# Side-chain replacements in a minibinder against a Roadblock/LAMTOR2 domain protein

A lone tyrosine was the only aromatic residue in the site addressed on this Roadblock/LAMTOR2 domain-containing protein from unclassified Chloroflexota. The rest was a largely aliphatic surface of helices, strands and loops with scattered charges. An 85-residue minibinder met it with its first strand and a helix.

Target sequence: MKEVQRIIRELGASEGFSTVVLTDASGLPMATSEDFEAAQALAAIVAEVLRVAQRAGERLDMTDLTEIMLLSQDAQRGVLYRQFQAGERHLVLAMVIQPNHAYWQATSQIIQQIQQLLWK

Starting binder: SRTFRIRVRYRRGRRVRIFDITATDDDDGDTHLLAILRFARDDGDGDLVVNDERVLRFDSDDGDPLATDLFELVRLFRRLFRLLS

The two are predicted to dock like this:
Amino acid sequence: MKEVQRIIRELGASEGFSTVVLTDASGLPMATSEDFEAAQALAAIVAEVLRVAQRAGERLDMTDLTEIMLLSQDAQRGVLYRQFQAGERHLVLAMVIQPNHAYWQATSQIIQQIQQLLWK
Amino acid sequence: SRTFRIRVRYRRGRRVRIFDITATDDDDGDTHLLAILRFARDDGDGDLVVNDERVLRFDSDDGDPLATDLFELVRLFRRLFRLLS
């Protein structure tokens, strides 16, 4: 867990990212960046967002949700939720991003590192 | 007008489904949804090949379960952005 917390803090400090939190599927925080208030806001809606998105996916005969990205022109900020599995754990990486920043490979690498650390 | 964009991605093997949702508030405060549903496939090189698209428009929640879910997503994310302000 200490290495996971370091990874999350480093991602939150990297260019194009600000608030980062790792949760389980219920939104229980496991690691956060230093912006605790925003991290709690991100975590607070995880369960509801996953539930609603899963229901929407059922109409498409698809329930394996991988990503929700939200962009707001007015706020000039984006929010990214990525769901993944690490061993038997169902985890969510939630973060505030800059909308024009390339996020996919950086977050995929972080997810892979977390998966390797928590693999069982 | 104010615009929110939401992308939701689902994957089963190489099959990928993407909702691209644009929520726009008009001058009266009513929210209109444009949803583009993309049916895609991962081609093995990490690129997505879109095979089909469907355009859906919702001016109000008319009881369609999909419309209800998409408006719910918009509401949740508007609340999140207010909390992040």

Nothing was measured in the laboratory: all structures and effects were computed. Each mutant was made from, and compared with, the best design so far, termed the incumbent.

## 1. R9M/L80F

The binder was changed by R9M/L80F, and impaired binding was predicted. Met9 kept its backbone hydrogen bonds but lost the salt bridge to target Glu67. Phe80 touched the same target residues as leucine (Ala41, Leu42, Ile45 and Val79), while the nearby bridge from binder Arg79 to target Glu48 disappeared. The ring may have fitted poorly, although neither replacement was tested alone.

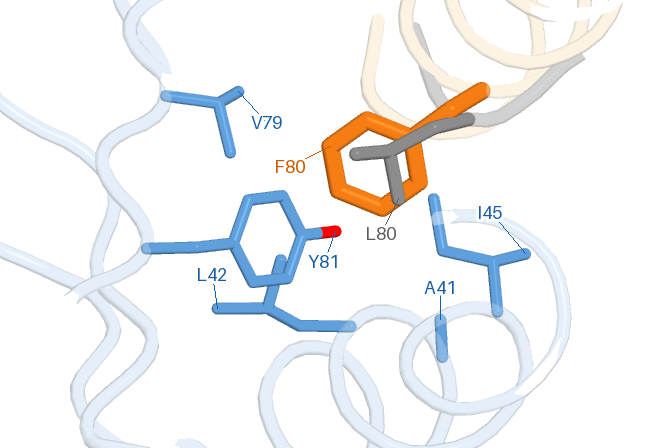
L80F beside target Ala41, Leu42, Ile45, Val79 and Tyr81, with the old side chain gray, the new one orange and target residues blue. Dashes in these pictures mark polar contacts in a single prediction; some don't hold up in repeat predictions, and the text doesn't count them.

## 2. R5Q/L66I

With R5Q/L66I engineered in, the binder was predicted to be an essentially unchanged partner. Gln5 lost the backbone hydrogen bond to target Leu71, and Ile66 exchanged target Ala56 for Leu60. New salt bridges from binder Glu72 to target Arg51 and Arg55 may have compensated.

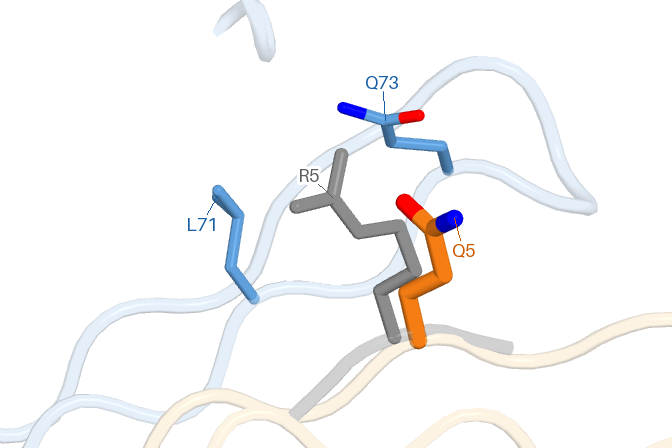
R5Q with target Leu71 and Gln73.

## 3. R9K/Y10F

Mutant R9K/Y10F was annotated as affinity-preserving in the prediction. Lys9 maintained the salt bridge to target Glu67. Lacking a hydroxyl, Phe10 gave up hydrogen bonds to the backbone of target Ala53 and Gly57, but still lay against the target's Met62–Leu65 loop.

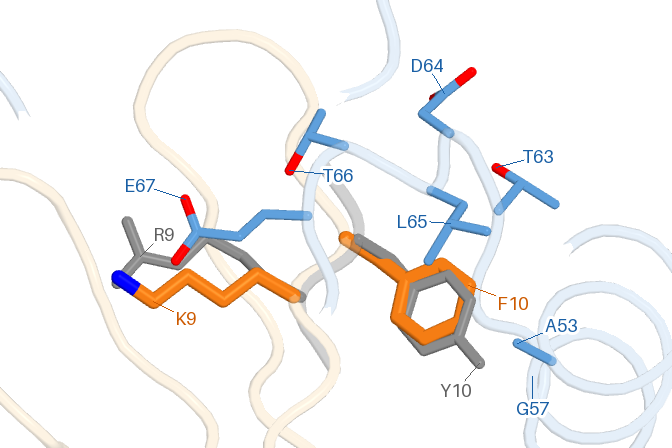
R9K/Y10F with target Ala53, Gly57, Asp64, Leu65 and Glu67.

## 4. R12M/L80D

With R12M/L80D, the modelled binder held the target less firmly. Position 12 only grazed the target with either side chain. Asp80 retained target Ile45 but lost Ala41, Leu42 and Val79. A short, charged side chain in this nonpolar patch was the likelier cause, since burying a carboxylate costs hydration.

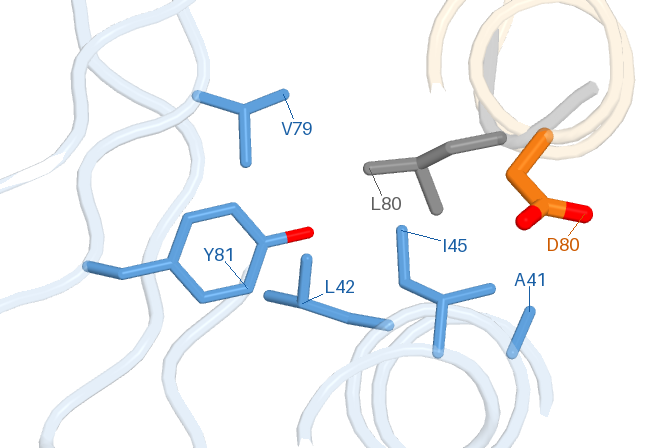
L80D with target Ala41, Leu42, Ile45 and Val79.

## 5. L76V/S85W

L76V/S85W seemed to leave predicted affinity about where it was. Val76 exchanged target Val49 for Ile45, and the terminal Trp85 reached target Arg77, Val79 and Val96. Binder Phe81 meanwhile lost Ala75 and Val79 of the target, so packing may simply have been redistributed.

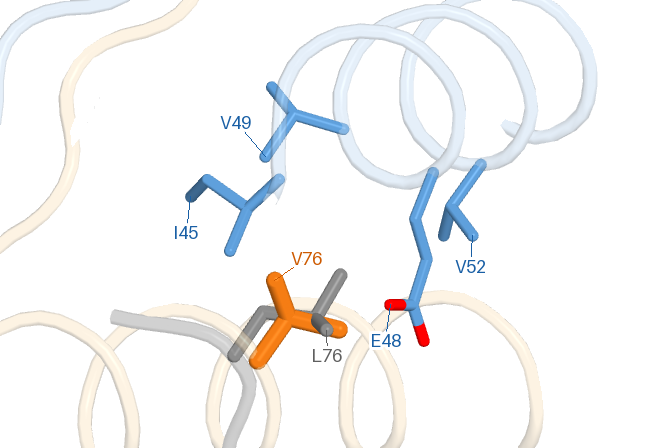
L76V with target Ile45, Glu48, Val49 and Val52.

## 6. R7H/L84K

After the replacements R7H/L84K, computed binding declined. His7 kept the backbone pairing with target Met69 and added packing there. Lys84 lost both target Val96 and the backbone hydrogen bond to target Arg77, and placed a positive charge near that arginine. Repulsion and lost nonpolar contact plausibly explained the decline.

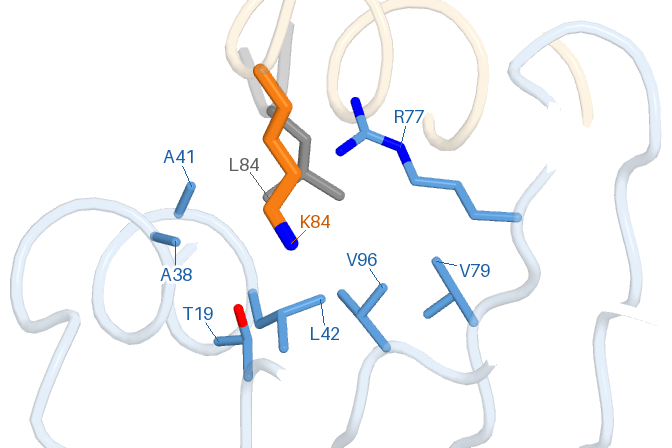
L84K with target Ala38, Arg77 and Val96.

## 7. R12S/F81P

Given R12S/F81P, the target was expected to find the binder neither tighter nor looser. Ser12 remained peripheral, and Pro81 made no stable contact where phenylalanine had touched target Leu70, Ser72, Ala75, Arg77 and Val79. Binder Leu84 moved onto target Leu70, and Leu83 onto target Ala38 and Leu42, perhaps covering the loss.

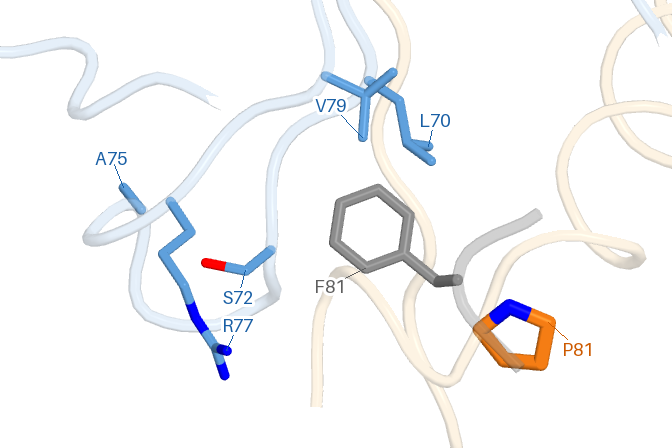
F81P with target Leu70, Ser72, Ala75, Arg77 and Val79.

## 8. V8L/F81L

Mutant V8L/F81L was predicted to be affinity-enhancing and became the incumbent. Leu8 kept target Ile68 and also reached Ala53, linking a target strand and helix. Leu81 retained target Leu70, Ser72 and Arg77, and binder Leu73 gained target Val49. Better filling at position 8 was a plausible reason, but the replacements were not separated.

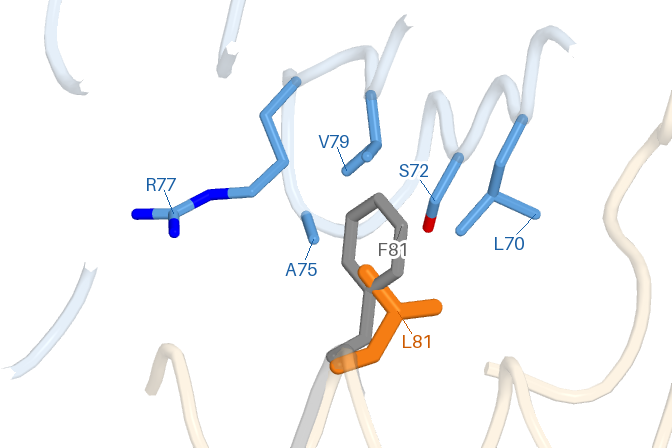
F81L with target Leu70, Ser72, Ala75, Arg77 and Val79.

## 9. L8V/F77W

Carrying L8V/F77W, the binder gripped the target less firmly in the model. The return to valine removed the contact with target Ala53. Trp77 stayed on target Ile45, Ile68, Leu70 and Tyr81 but traded Val49 for Val79, and binder Leu73 also left Val49. Either the shorter side chain or the larger ring could have spoiled the fit.

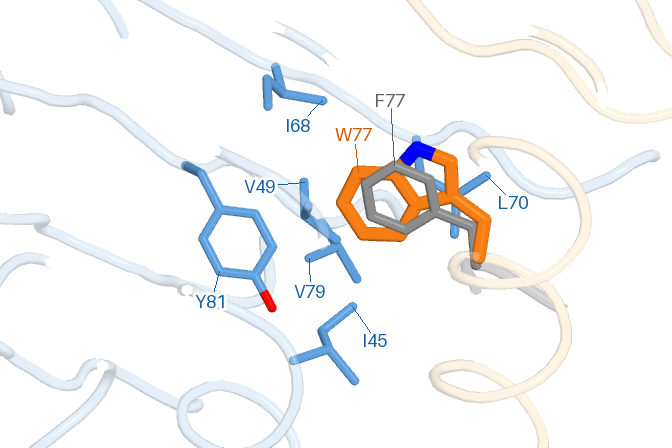
F77W with target Ile45, Val49, Ile68, Leu70, Val79 and Tyr81.

## 10. S1N/R17W

S1N/R17W left predicted affinity far lower, and the binder adopted a different pose. Ser1 had only brushed target Asp74, whereas Arg17 had rested on target Met62; neither new residue made a lasting contact. A bulky indole may have been hard to accommodate beside that loop, but the contacts did not explain so large an effect.

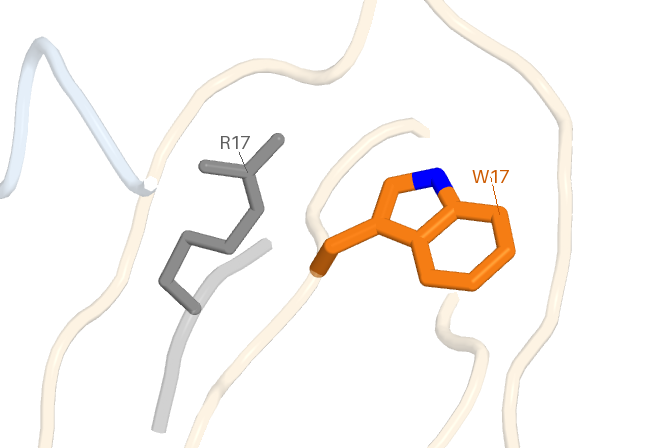
R17W, with the incumbent overlaid on the mutant's pose and no target residue near enough to be drawn.

## 11. Y10F/L76I

The binder received Y10F/L76I, with no net effect on predicted binding. Phe10 again lacked the hydrogen bonds but stayed against the target loop. Ile76 added target Ile45 and Val52 to Glu48 and Val49, while binder Leu73 lost Val49, possibly offsetting the gain.

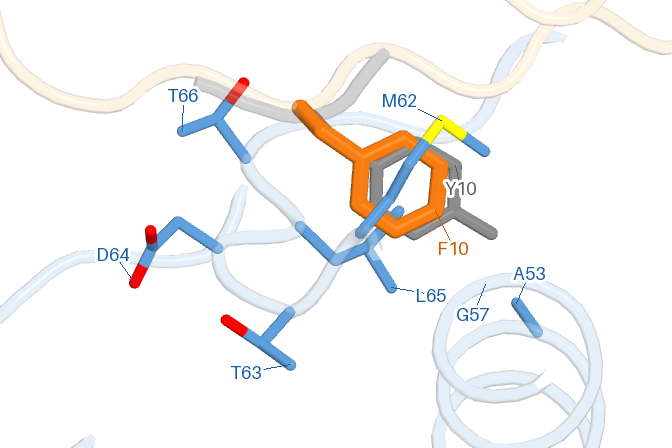
Y10F with target Ala53, Gly57 and Met62 through Thr66.

## 12. R2K/R9E

With R2K/R9E introduced, the binder remained a comparable partner in the prediction. Lys2, like arginine, hardly met target Asp74. Glu9 brought a like charge near target Glu67, but kept the backbone pairing and gained a hydrogen bond to target Thr66. Binder Arg7 took over the salt bridge to Glu67, which may have made the charge reversal tolerable.

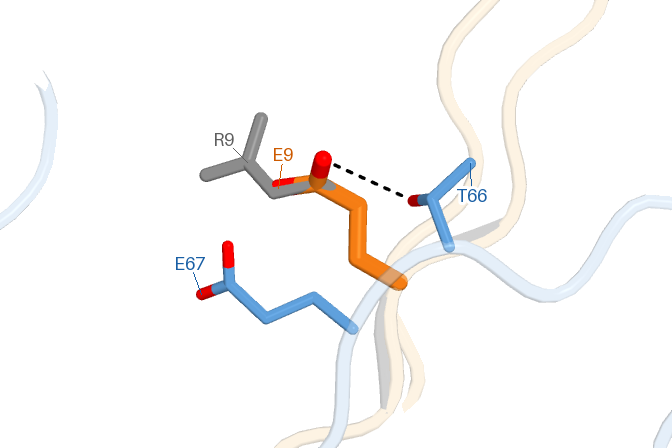
R9E with target Thr66 and Glu67.

## 13. R5F/R17G

Mutant R5F/R17G was classed as enhancing computed affinity and replaced the incumbent. Phe5 preserved the backbone hydrogen bond to target Leu71 and laid its ring on that residue and Met69, a suitably nonpolar pair. Gly17 largely withdrew from target Met62, while binder Leu37 and Phe39 gained target Leu60. Either change in packing could have helped, despite loss of the bridge from binder Arg9 to target Glu67.

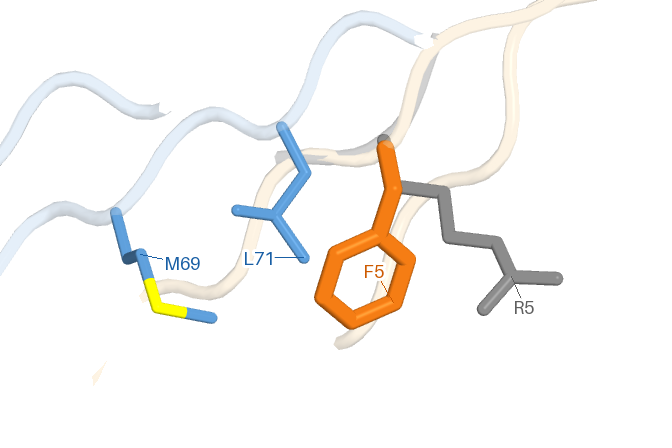
R5F with target Met69 and Leu71.

## 14. Y10F/F39W

With Y10F/F39W, the binder was expected to hold the target about as firmly. Phe10 lost the hydrogen bonds to target Ala53 and Gly57. Trp39 kept the packing on target Leu60 and Met62 and added a hydrogen bond to the Leu60 backbone, without evident net benefit.

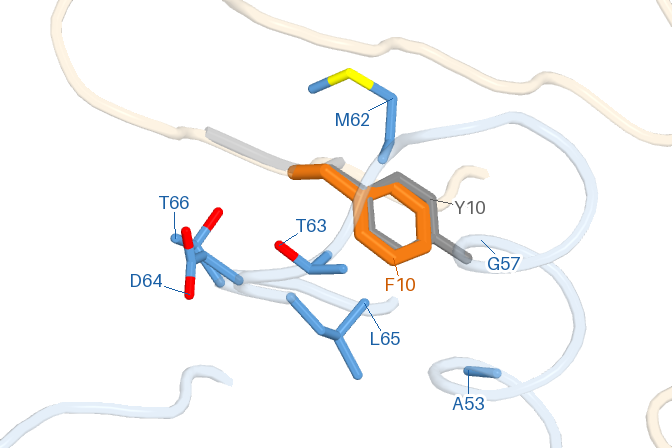
Y10F with target Ala53, Gly57, Met62, Asp64 and Leu65.

## 15. Y10F/L76I

On the new incumbent, Y10F/L76I appeared to leave modelled affinity unchanged. Ile76 again broadened its contact with the target helix as binder Leu73 lost target Val49. Phe10 kept target Gly57, Met62, Asp64 and Leu65, suggesting that the ring mattered more than the hydroxyl.

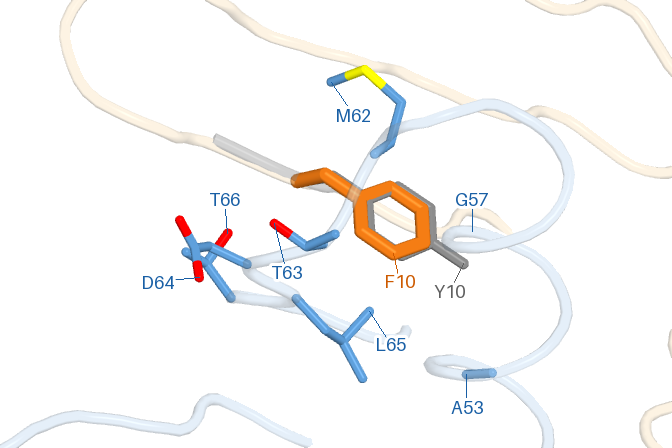
Y10F with target Gly57 and Met62 through Thr66.

## 16. L8I/F19I

The replacements L8I/F19I had no clear consequence for predicted binding. Ile19 covered target Leu60 and Met62 as phenylalanine had. Ile8 kept target Ile68 but lost Ala53, and binder Arg9 regained its bridge to target Glu67. Reaching Ala53 was thus apparently not essential.

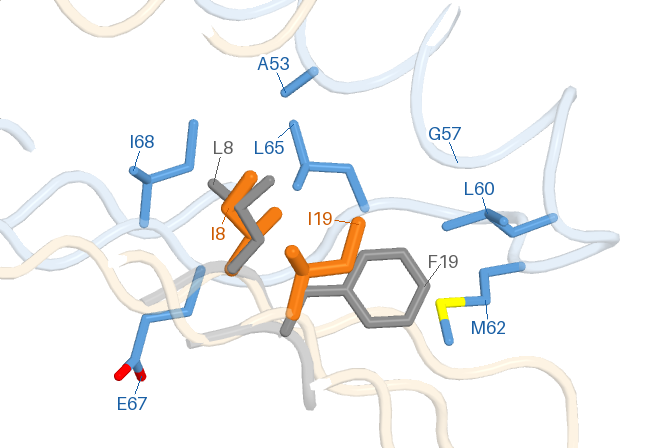
L8I/F19I with target Ala53, Leu60, Met62 and Ile68.

## 17. L8Y/Y10N

Engineering in L8Y/Y10N gave a looser predicted partner. Tyr8 kept target Ile68 and exchanged Ala53 for Leu65. Asn10 touched only target Met62, losing both hydrogen bonds and most of the tyrosine's packing. Since phenylalanine had been tolerated, removal of the ring was a likely cause, although crowding by Tyr8 could have contributed.

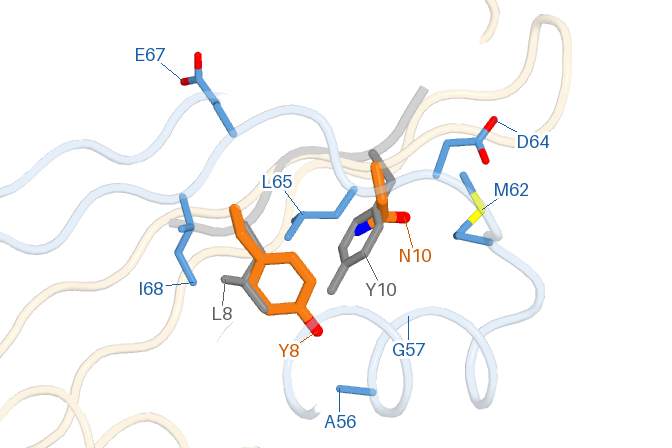
L8Y/Y10N with target Gly57, Met62, Asp64, Leu65 and Ile68.

## 18. F5K/L76I

Mutant F5K/L76I was predicted to preserve affinity. Lys5 kept the backbone hydrogen bond to target Leu71 but no longer packed on it or Met69, while Ile76 again added target Ile45 and Val52. Either these changes cancelled, or the ring at position 5 contributed little.

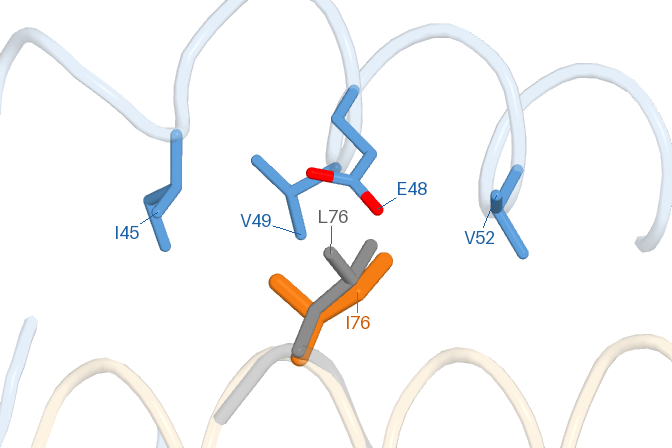
L76I with target Ile45, Glu48, Val49 and Val52.

## Final design and requirements of the site

The best design was mutant 13, carrying R5F/V8L/R17G/F81L relative to the start. It was predicted to bind better than the starting binder, with a confidently modelled interface.

Final binder: SRTFFIRLRYRRGRRVGIFDITATDDDDGDTHLLAILRFARDDGDGDLVVNDERVLRFDSDDGDPLATDLFELVRLFRRLLRLLS

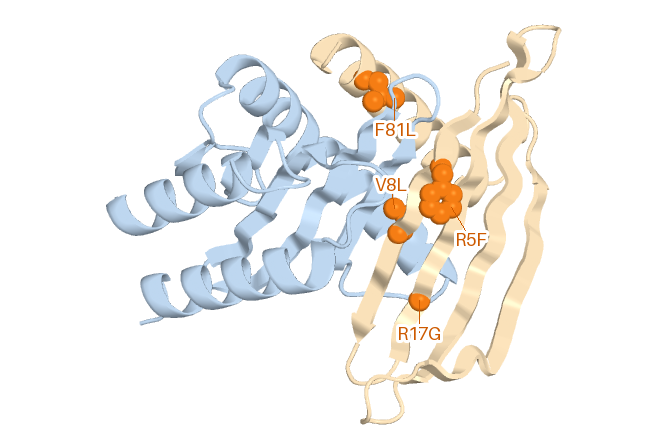
The final complex, with the target pale blue, the binder pale orange and side chains differing from the start as orange spheres.

The predictions favored a binder strand paired through the backbone at positions 5, 7, 9 and 11 with target Leu71, Met69, Glu67, Thr66 and Asp64. Charge at position 9 was flexible. Along this strand they favored an aliphatic side chain such as leucine or isoleucine at position 8, against target Ile68, and tyrosine or phenylalanine at position 10, against the Met62–Leu65 loop. Phe5 and Gly17 helped as a pair, and nonpolar residues at 19, 37 and 39 covered target Leu60.

On the binder helix, the predictions favored keeping Phe77 against target Ile45, Val49, Ile68, Leu70 and Tyr81, with leucines at 80 and 84 on the adjoining nonpolar surface. Asp69 paired with target Arg55 and Arg59, although it was never varied. Position 76 accepted several branched aliphatic residues, and 81 needed no ring.

The replacements to avoid, each seen only alongside another, were charge at 80 or 84, larger side chains at 77 or 80, tyrosine at 8 with a small polar residue at 10, and above all tryptophan at 17 with asparagine at 1.